# Designing a minibinder against mRNA interferase

The target is mRNA interferase.

Target sequence: MRKAIRRGDLFYADLNPVVGSEQGGIRPVLVIQNDVGNHFSPTVVAAAITSRKAKNSLPTHILLENVPGLTPTSLLLLEQLRTIDRKRLRGYIGRISKEKMLEVDAALAISIGIGYPNERRTHNV

Starting binder: DDDEYTREDMAESIREVGREIAARRGSPEERAESKAFYRAFIEHARQTADLEAEFREADRVLAQ

Backbone model:
Amino acid sequence: MRKAIRRGDLFYADLNPVVGSEQGGIRPVLVIQNDVGNHFSPTVVAAAITSRKAKNSLPTHILLENVPGLTPTSLLLLEQLRTIDRKRLRGYIGRISKEKMLEVDAALAISIGIGYPNERRTHNV
Amino acid sequence: DDDEYTREDMAESIREVGREIAARRGSPEERAESKAFYRAFIEHARQTADLEAEFREADRVLAQ
């Protein structure tokens, strides 16, 4: 089997063990790590996906609708980032569109504080 | 530009995820959620590949 892992791929992953409010269990994740890392590293960075729609719309939540292999309405949680070993990946599901990945990029920047909305302290970019 | 994803790879994915769902204990909510995703995955897989044995087993897992 060719096991190329790419940014934008959807996999099932075993996210256990977890503590507290961490998303756990076997669930879909989205690979957000760059493809150099995906090629050379034993680990990947991924974001958890839930089948529940959040009541509060947050800039770190991306709605995934009608993505093949996912529940019809799914929510990508870019505040639930995990570095996981490739051995945690179970099954390949598919890929999200390049257009959706642009939304992911923007939300990820917000999540990790490099494109925080209303950054009034400095705007030299 | 698609990754190569063989029929055997899909079969392994179906079996592996099915075993994890059947064997793992988690909160009722986590288990229900995992089954919902698996059901959707199997529905999609039926449209893309003919994997009768894997689908039969998946149906058993989903019926639990």
């Amino acid at each position: 089997m060719r096991k190329a892992i790419r940014r934008g791929d959807l996999f099932y992953a075993d996210l256990n063990p977890v503590v507290g409010s961490e998303q756990g269990g076997i669930r879909p994740v989205l690979v957000i790590q760059n493809d150099v890392g995906n090629h050379f590293s034993p680990t990947v960075v991924a974001a958890a996906i839930t089948s529940r729609k959040a009541k509060n719309s947050l800039p770190t939540h991306i709605l995934l609708e009608n993505v093949p292999g996912l529940t019809p309405t799914s929510l990508l949680l870019l505040e639930q980032l995990r570095t996981i070993d490739r051995k945690r990946l179970r099954g390949y599901i598919g890929r999200i569109s390049k257009e959706k990945m642009l939304e992911v990029d923007a939300a990820l920047a917000i999540s990790i504080g490099i494109g925080y909305p209303n950054e009034r302290r400095t705007h030299n970019v | 530009d698609d990754d190569e994803y063989t029929r055997e790879d899909m079969a392994e994915s179906i079996r592996e995820v099915g075993r994890e769902i059947a064997a793992r204990r988690g909160s009722p909510e986590e288990r229900a959620e995992s089954k919902a995703f698996y059901r959707a995955f199997i529905e999609h897989a039926r449209q893309t590949a003919d994997l009768e044995a894997e689908f039969r087993e998946a149906d058993r897992v989903l019926a639990q």

All structures and binding effects described here are computed predictions, and none comes from a measurement.

## The contact face of helix 2

The first variant makes the change A40G in helix 2 of the binder. Its predicted hold on the target is far weaker than that of the template, meaning the best design so far, which at this point is the starting sequence. The alanine methyl group rests against target L70 and T71, whereas with glycine the binder cannot be placed reliably at all. Glycine removes that side-chain contact and also tends to destabilize helices, so either effect could be responsible.

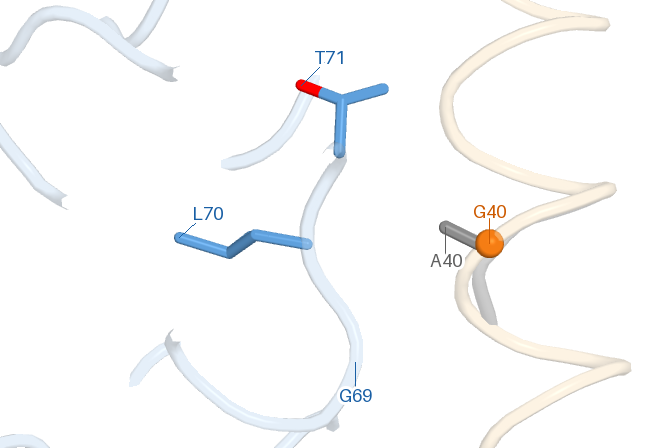
The A40G change beside target G69, L70 and T71, with the old side chain in gray, the new one in orange and target residues in blue. The close-ups each come from a single predicted structure, whose polar contacts are dashed; only those that persist from model to model count as bonds in the text.

With E33S, the binder likely ranks below the template. The glutamate, also in helix 2, forms a salt bridge with target R27, lies against target T50 and S51, and hydrogen-bonds to both, including the S51 backbone. Serine keeps only a hydrogen bond to S51, and elsewhere binder E20 stops packing against target R90. A short, neutral side chain apparently cannot replace the reach and charge of glutamate.

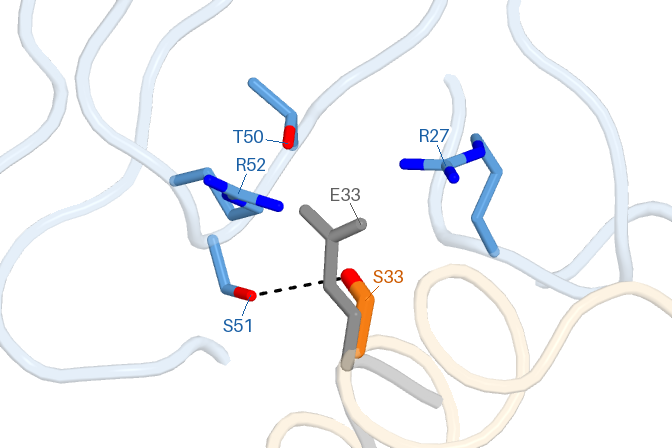
The E33S change with target R27, T50, S51 and R52.

When it comes to E33P, predicted binding gets much worse. Proline only grazes target S51 and R52, making none of the glutamate's polar contacts, and binder E29 loses its packing against R52. Proline also lacks the amide hydrogen needed for helical hydrogen bonding, which may help explain why it costs more than serine.

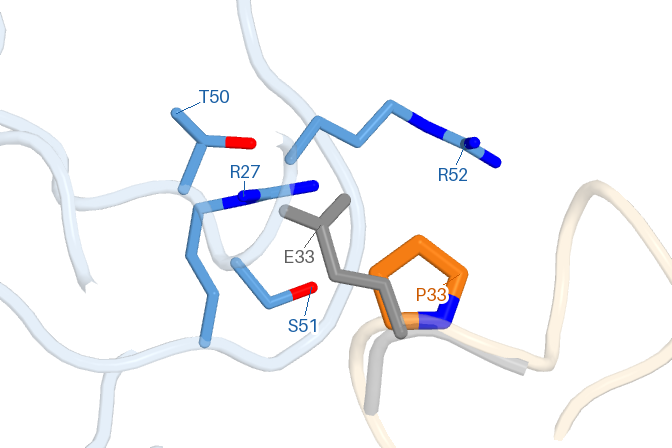
The E33P change with target R27, T50, S51 and R52.

Modelled binding by the F37L variant trails that of the template by a wide margin. The phenylalanine extends from helix 2 into a site formed by target Y12, P28, I49, T50, S51, L70 and T71. Leucine preserves the backbone hydrogen bond to Y12, but its packing is confined to target R27, P28 and S51. Binder E29 and E33 also lose packing against target R52 and S51, respectively. Being hydrophobic does not seem sufficient here, as the site appears to need the broad surface of a ring.

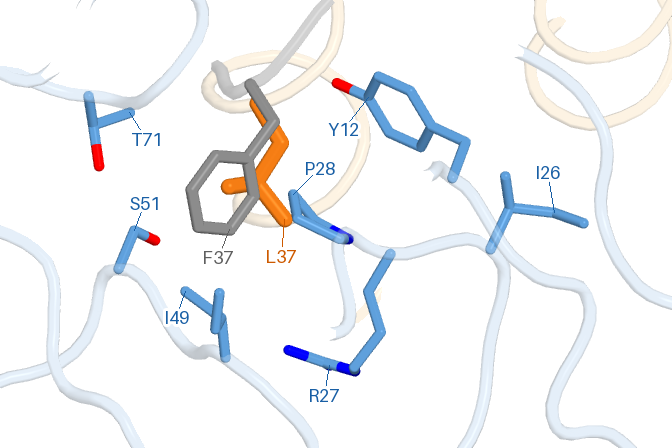
The F37L change among target Y12, I26, R27, P28, I49, S51 and T71.

For the A40S variant, the computed verdict is a roughly equivalent binder. Serine sits against target L70 and T71 just as alanine does. Set beside the glycine result, this suggests that the position needs a small side chain and can accept a hydroxyl group on it. The starting design remains the template.

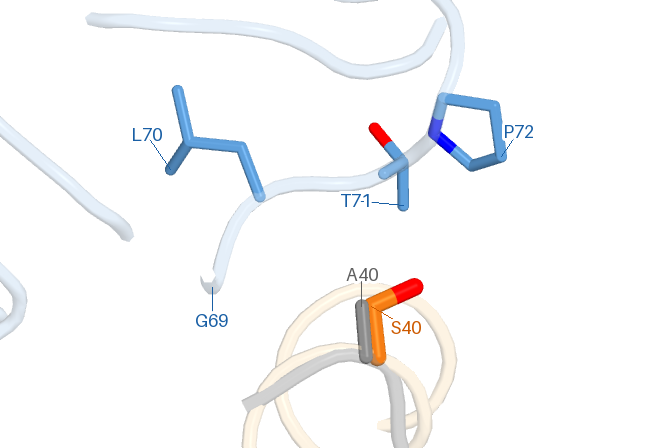
The A40S change beside target G69, L70, T71 and P72.

## Charged and nonpolar positions along the helices

The next variant combines E20V in helix 1 with E30D in helix 2, and its predicted hold on the target is far stronger. Binder E20 has mixed surroundings: it contacts target I26 and forms a salt bridge with target R90, but it also lies near the negative charge of target D14. Valine keeps the I26 contact and gives up both the salt bridge and the repulsion.

Meanwhile, binder E30 only brushes target G24 and R27, whereas the shorter aspartate settles against G24 and forms a salt bridge with R27. Relief of repulsion and a better-placed carboxylate are both plausible causes, and this variant cannot separate them. Both changes enter the template.

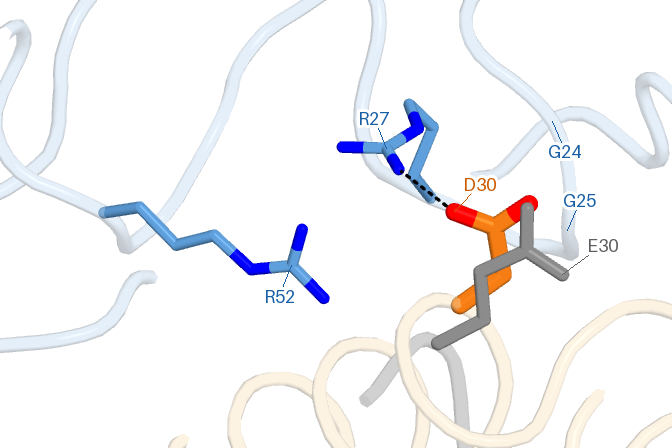
The E30D change with target G24, G25, R27 and R52.

With E57L, the binder likely ranks alongside the template. Position 57 is in helix 3, where neither glutamate nor leucine makes lasting contact with the target. A salt bridge appears elsewhere, between binder D1 and target R6, without any evident benefit. The change is not kept.

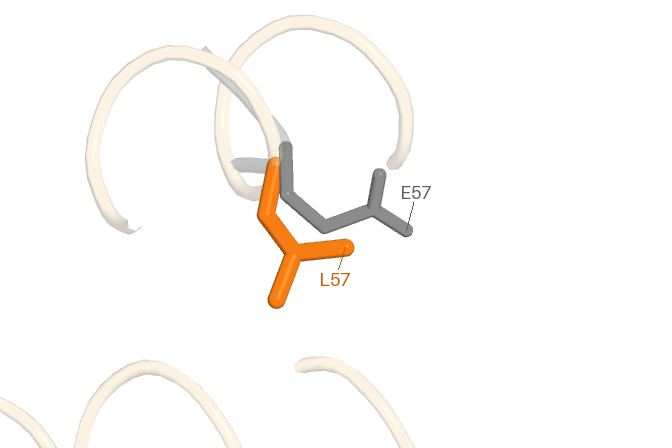
The E57L change, with no target residue near enough to be drawn.

When S13L and V17F are made together in helix 1, predicted binding gets much worse. In the template, S13 lies against target G91 and hydrogen-bonds to the backbone of target Y92, while V17 contacts target Y12 and I26. The variant has no dependable bound structure, so its contacts cannot be read. Leucine cannot supply the serine's hydrogen bond, and either larger side chain might crowd the target's strands, but neither change can be blamed alone.

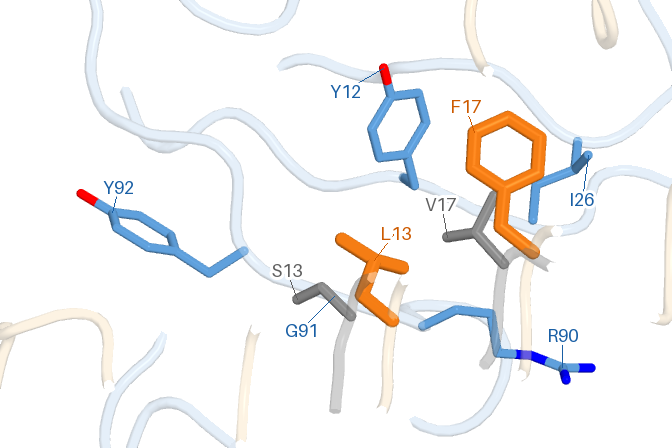
The S13L and V17F changes with target Y12, I26, R90, G91 and Y92.

Modelled binding by the D30L variant falls behind that of the template. Leucine still touches target G24 but cannot form the aspartate's salt bridge with target R27. Because the packing survives, the loss points to the value of a negative charge at this position. D30 stays.

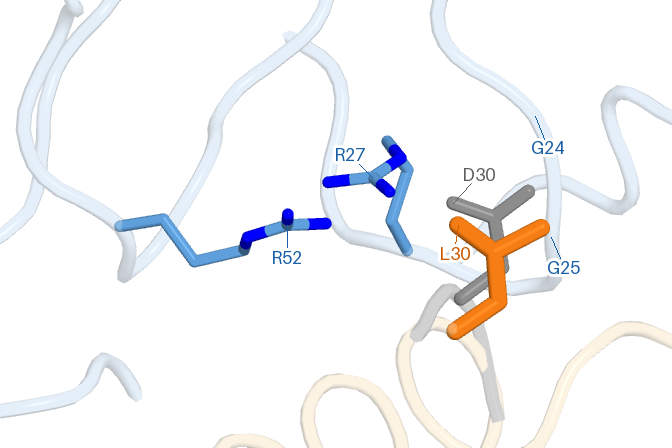
The D30L change with target G24, G25, R27 and R52.

## The surface around target Y12

For the S13T variant, the computed verdict is an improved binder. Threonine retains the serine's contact with target G91 and its hydrogen bond to the backbone of target Y92, and it adds packing against target Y12. Binder F41 also gains a contact with target G69. The extra methyl group probably fills a little space while the hydroxyl keeps its partner. T13 joins the template.

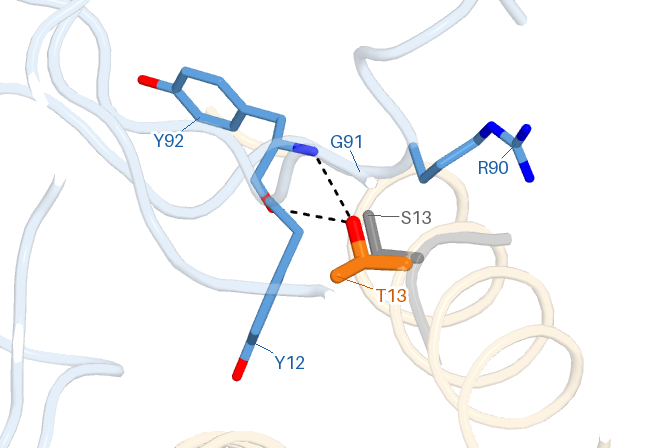
The S13T change with target Y12, R90, G91 and Y92.

In the F41I variant, the binder's hold on the target is predicted to be far weaker. This helix 2 phenylalanine spans target Y12, G69 and I93. Isoleucine touches Y12 and G69 but no longer reaches I93, and the backbone of binder Y38 loses its hydrogen bond to Y12. A contact gained between binder A40 and target L70 does not compensate. As at position 37, a smaller aliphatic side chain seems unable to do the work of the ring.

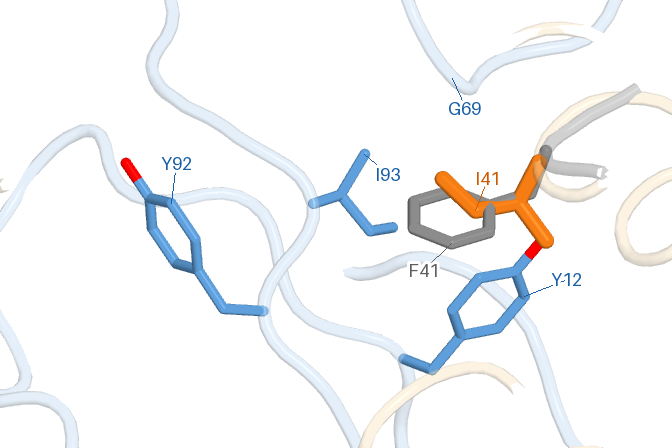
The F41I change with target Y12, G69, Y92 and I93.

With T13R and A40L together, the binder likely ranks far below the template. T13 fits against target Y12, G91 and the Y92 backbone, and A40 rests on target T71. Once both are enlarged, no reliable binding arrangement emerges. Crowding is a reasonable guess, although it could arise at either position or at both.

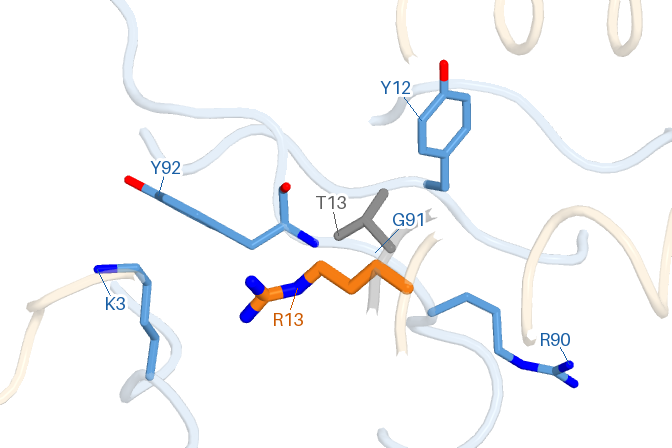
The T13R change with target K3, Y12, R90, G91 and Y92.

When it comes to T13Q paired with E33H, predicted binding gets much worse. Glutamine keeps the hydrogen bond to the target Y92 backbone and the contact with target G91, but packs against Y92 in place of target Y12. Histidine lies against target R27, S51 and R52 and hydrogen-bonds to S51. However, it loses the glutamate's salt bridges with R27 and R52, along with its contacts to target T50.

Binder F37 and A40 both pick up contact with target L70, which is not enough to offset these losses. The missing salt bridges fit the earlier results at position 33, but the glutamine may share responsibility.

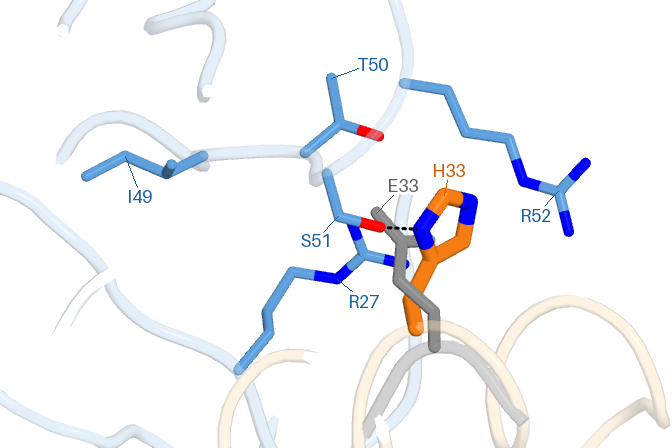
The E33H change with target R27, I49, T50, S51 and R52.

## Along the target strand from R90 to R95

Modelled binding by the Y5P variant surpasses that of the template. In the binder's N-terminal loop, tyrosine contacts target Y92, while proline contacts both Y92 and I93. Nearby, binder D3 gains a backbone hydrogen bond to Y92 and a salt bridge with target R95. Proline restricts backbone motion and may hold this loop in a shape that suits the strand, in contrast to its likely effect within the helix at position 33. P5 is carried forward.

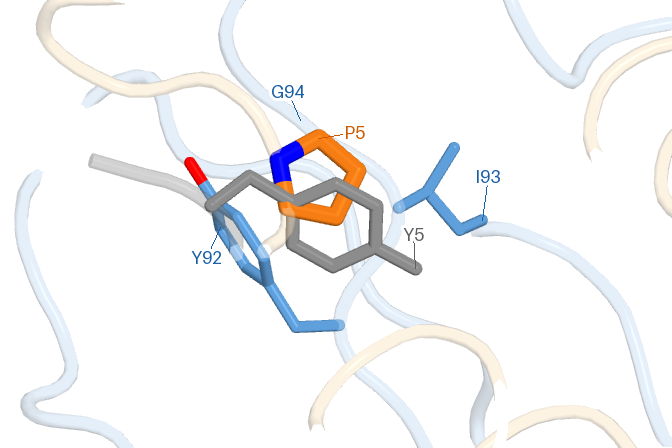
The Y5P change beside target Y92, I93 and G94.

For the V20S variant, the computed verdict is a comparable binder. Serine keeps the valine's contact with target I26 and adds a hydrogen bond to target R90, while binder V17 loses its contact with I26. These effects may cancel, and the position evidently need not be hydrophobic. The template keeps valine.

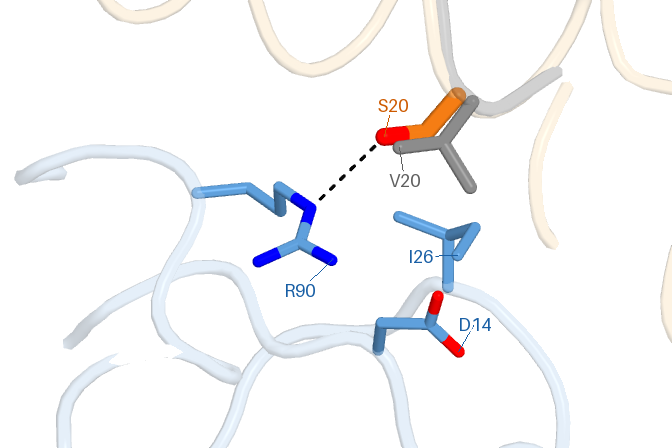
The V20S change with target D14, I26 and R90.

In the D3K variant, the binder's predicted hold on the target is essentially unchanged. The loop aspartate packs against target R95 and forms salt bridges with it and with target R6. Lysine gives up those contacts, but keeps the backbone hydrogen bond to target Y92 and adds a backbone-to-backbone hydrogen bond with R95. Binder D9 also gains packing against Y92. The new contacts may offset the charge reversal, and the template retains D3.

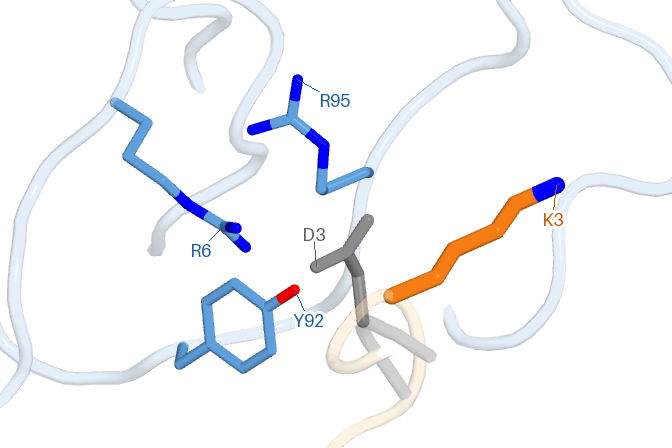
The D3K change with target R6, Y92 and R95.

## The interface as a whole

The best design carries Y5P, S13T, E20V and E30D. It is predicted to bind far better than the starting design, and its interface is modelled with confidence.

Final binder: DDDEPTREDMAETIREVGRVIAARRGSPEDRAESKAFYRAFIEHARQTADLEAEFREADRVLAQ

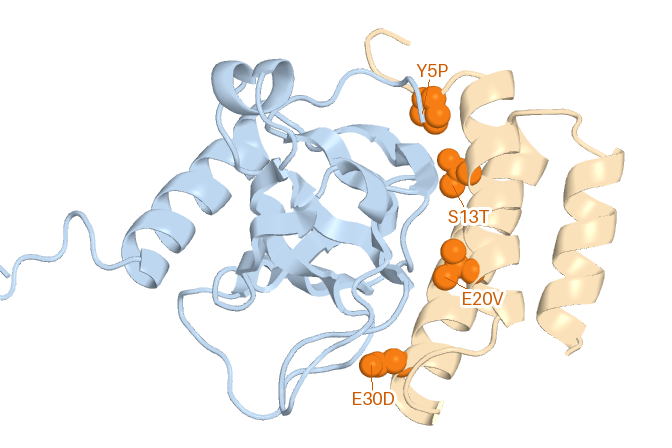
The whole final complex, with the target in pale blue, the binder in pale orange and the side chains that differ from the start as orange spheres.

The predictions favor an interface built on helix 2 of the binder. Its F37 and F41 rings both pack against target Y12 and extend to target I49 and I93, respectively. Its acidic D30 and E33 pair with target R27 and R52, and E33 also hydrogen-bonds to target T50 and S51. Binder position 40 suits a small side chain, either alanine or serine.

Around this core, the predictions favor threonine at binder position 13, where it combines packing with a hydrogen bond to the target backbone, and proline at position 5, against target Y92 and I93. Valine and serine, both small and neutral, serve about equally at position 20 near target D14. Binder positions 3 and 57 tolerate the changes tried.

The changes to avoid, according to these predictions, are trading either phenylalanine for a smaller aliphatic residue, removing the negative charge at 30 or 33, and putting proline at 33 or glycine at 40. Bulky side chains at 13, 17 and 40 also look risky, although that evidence comes only from paired changes.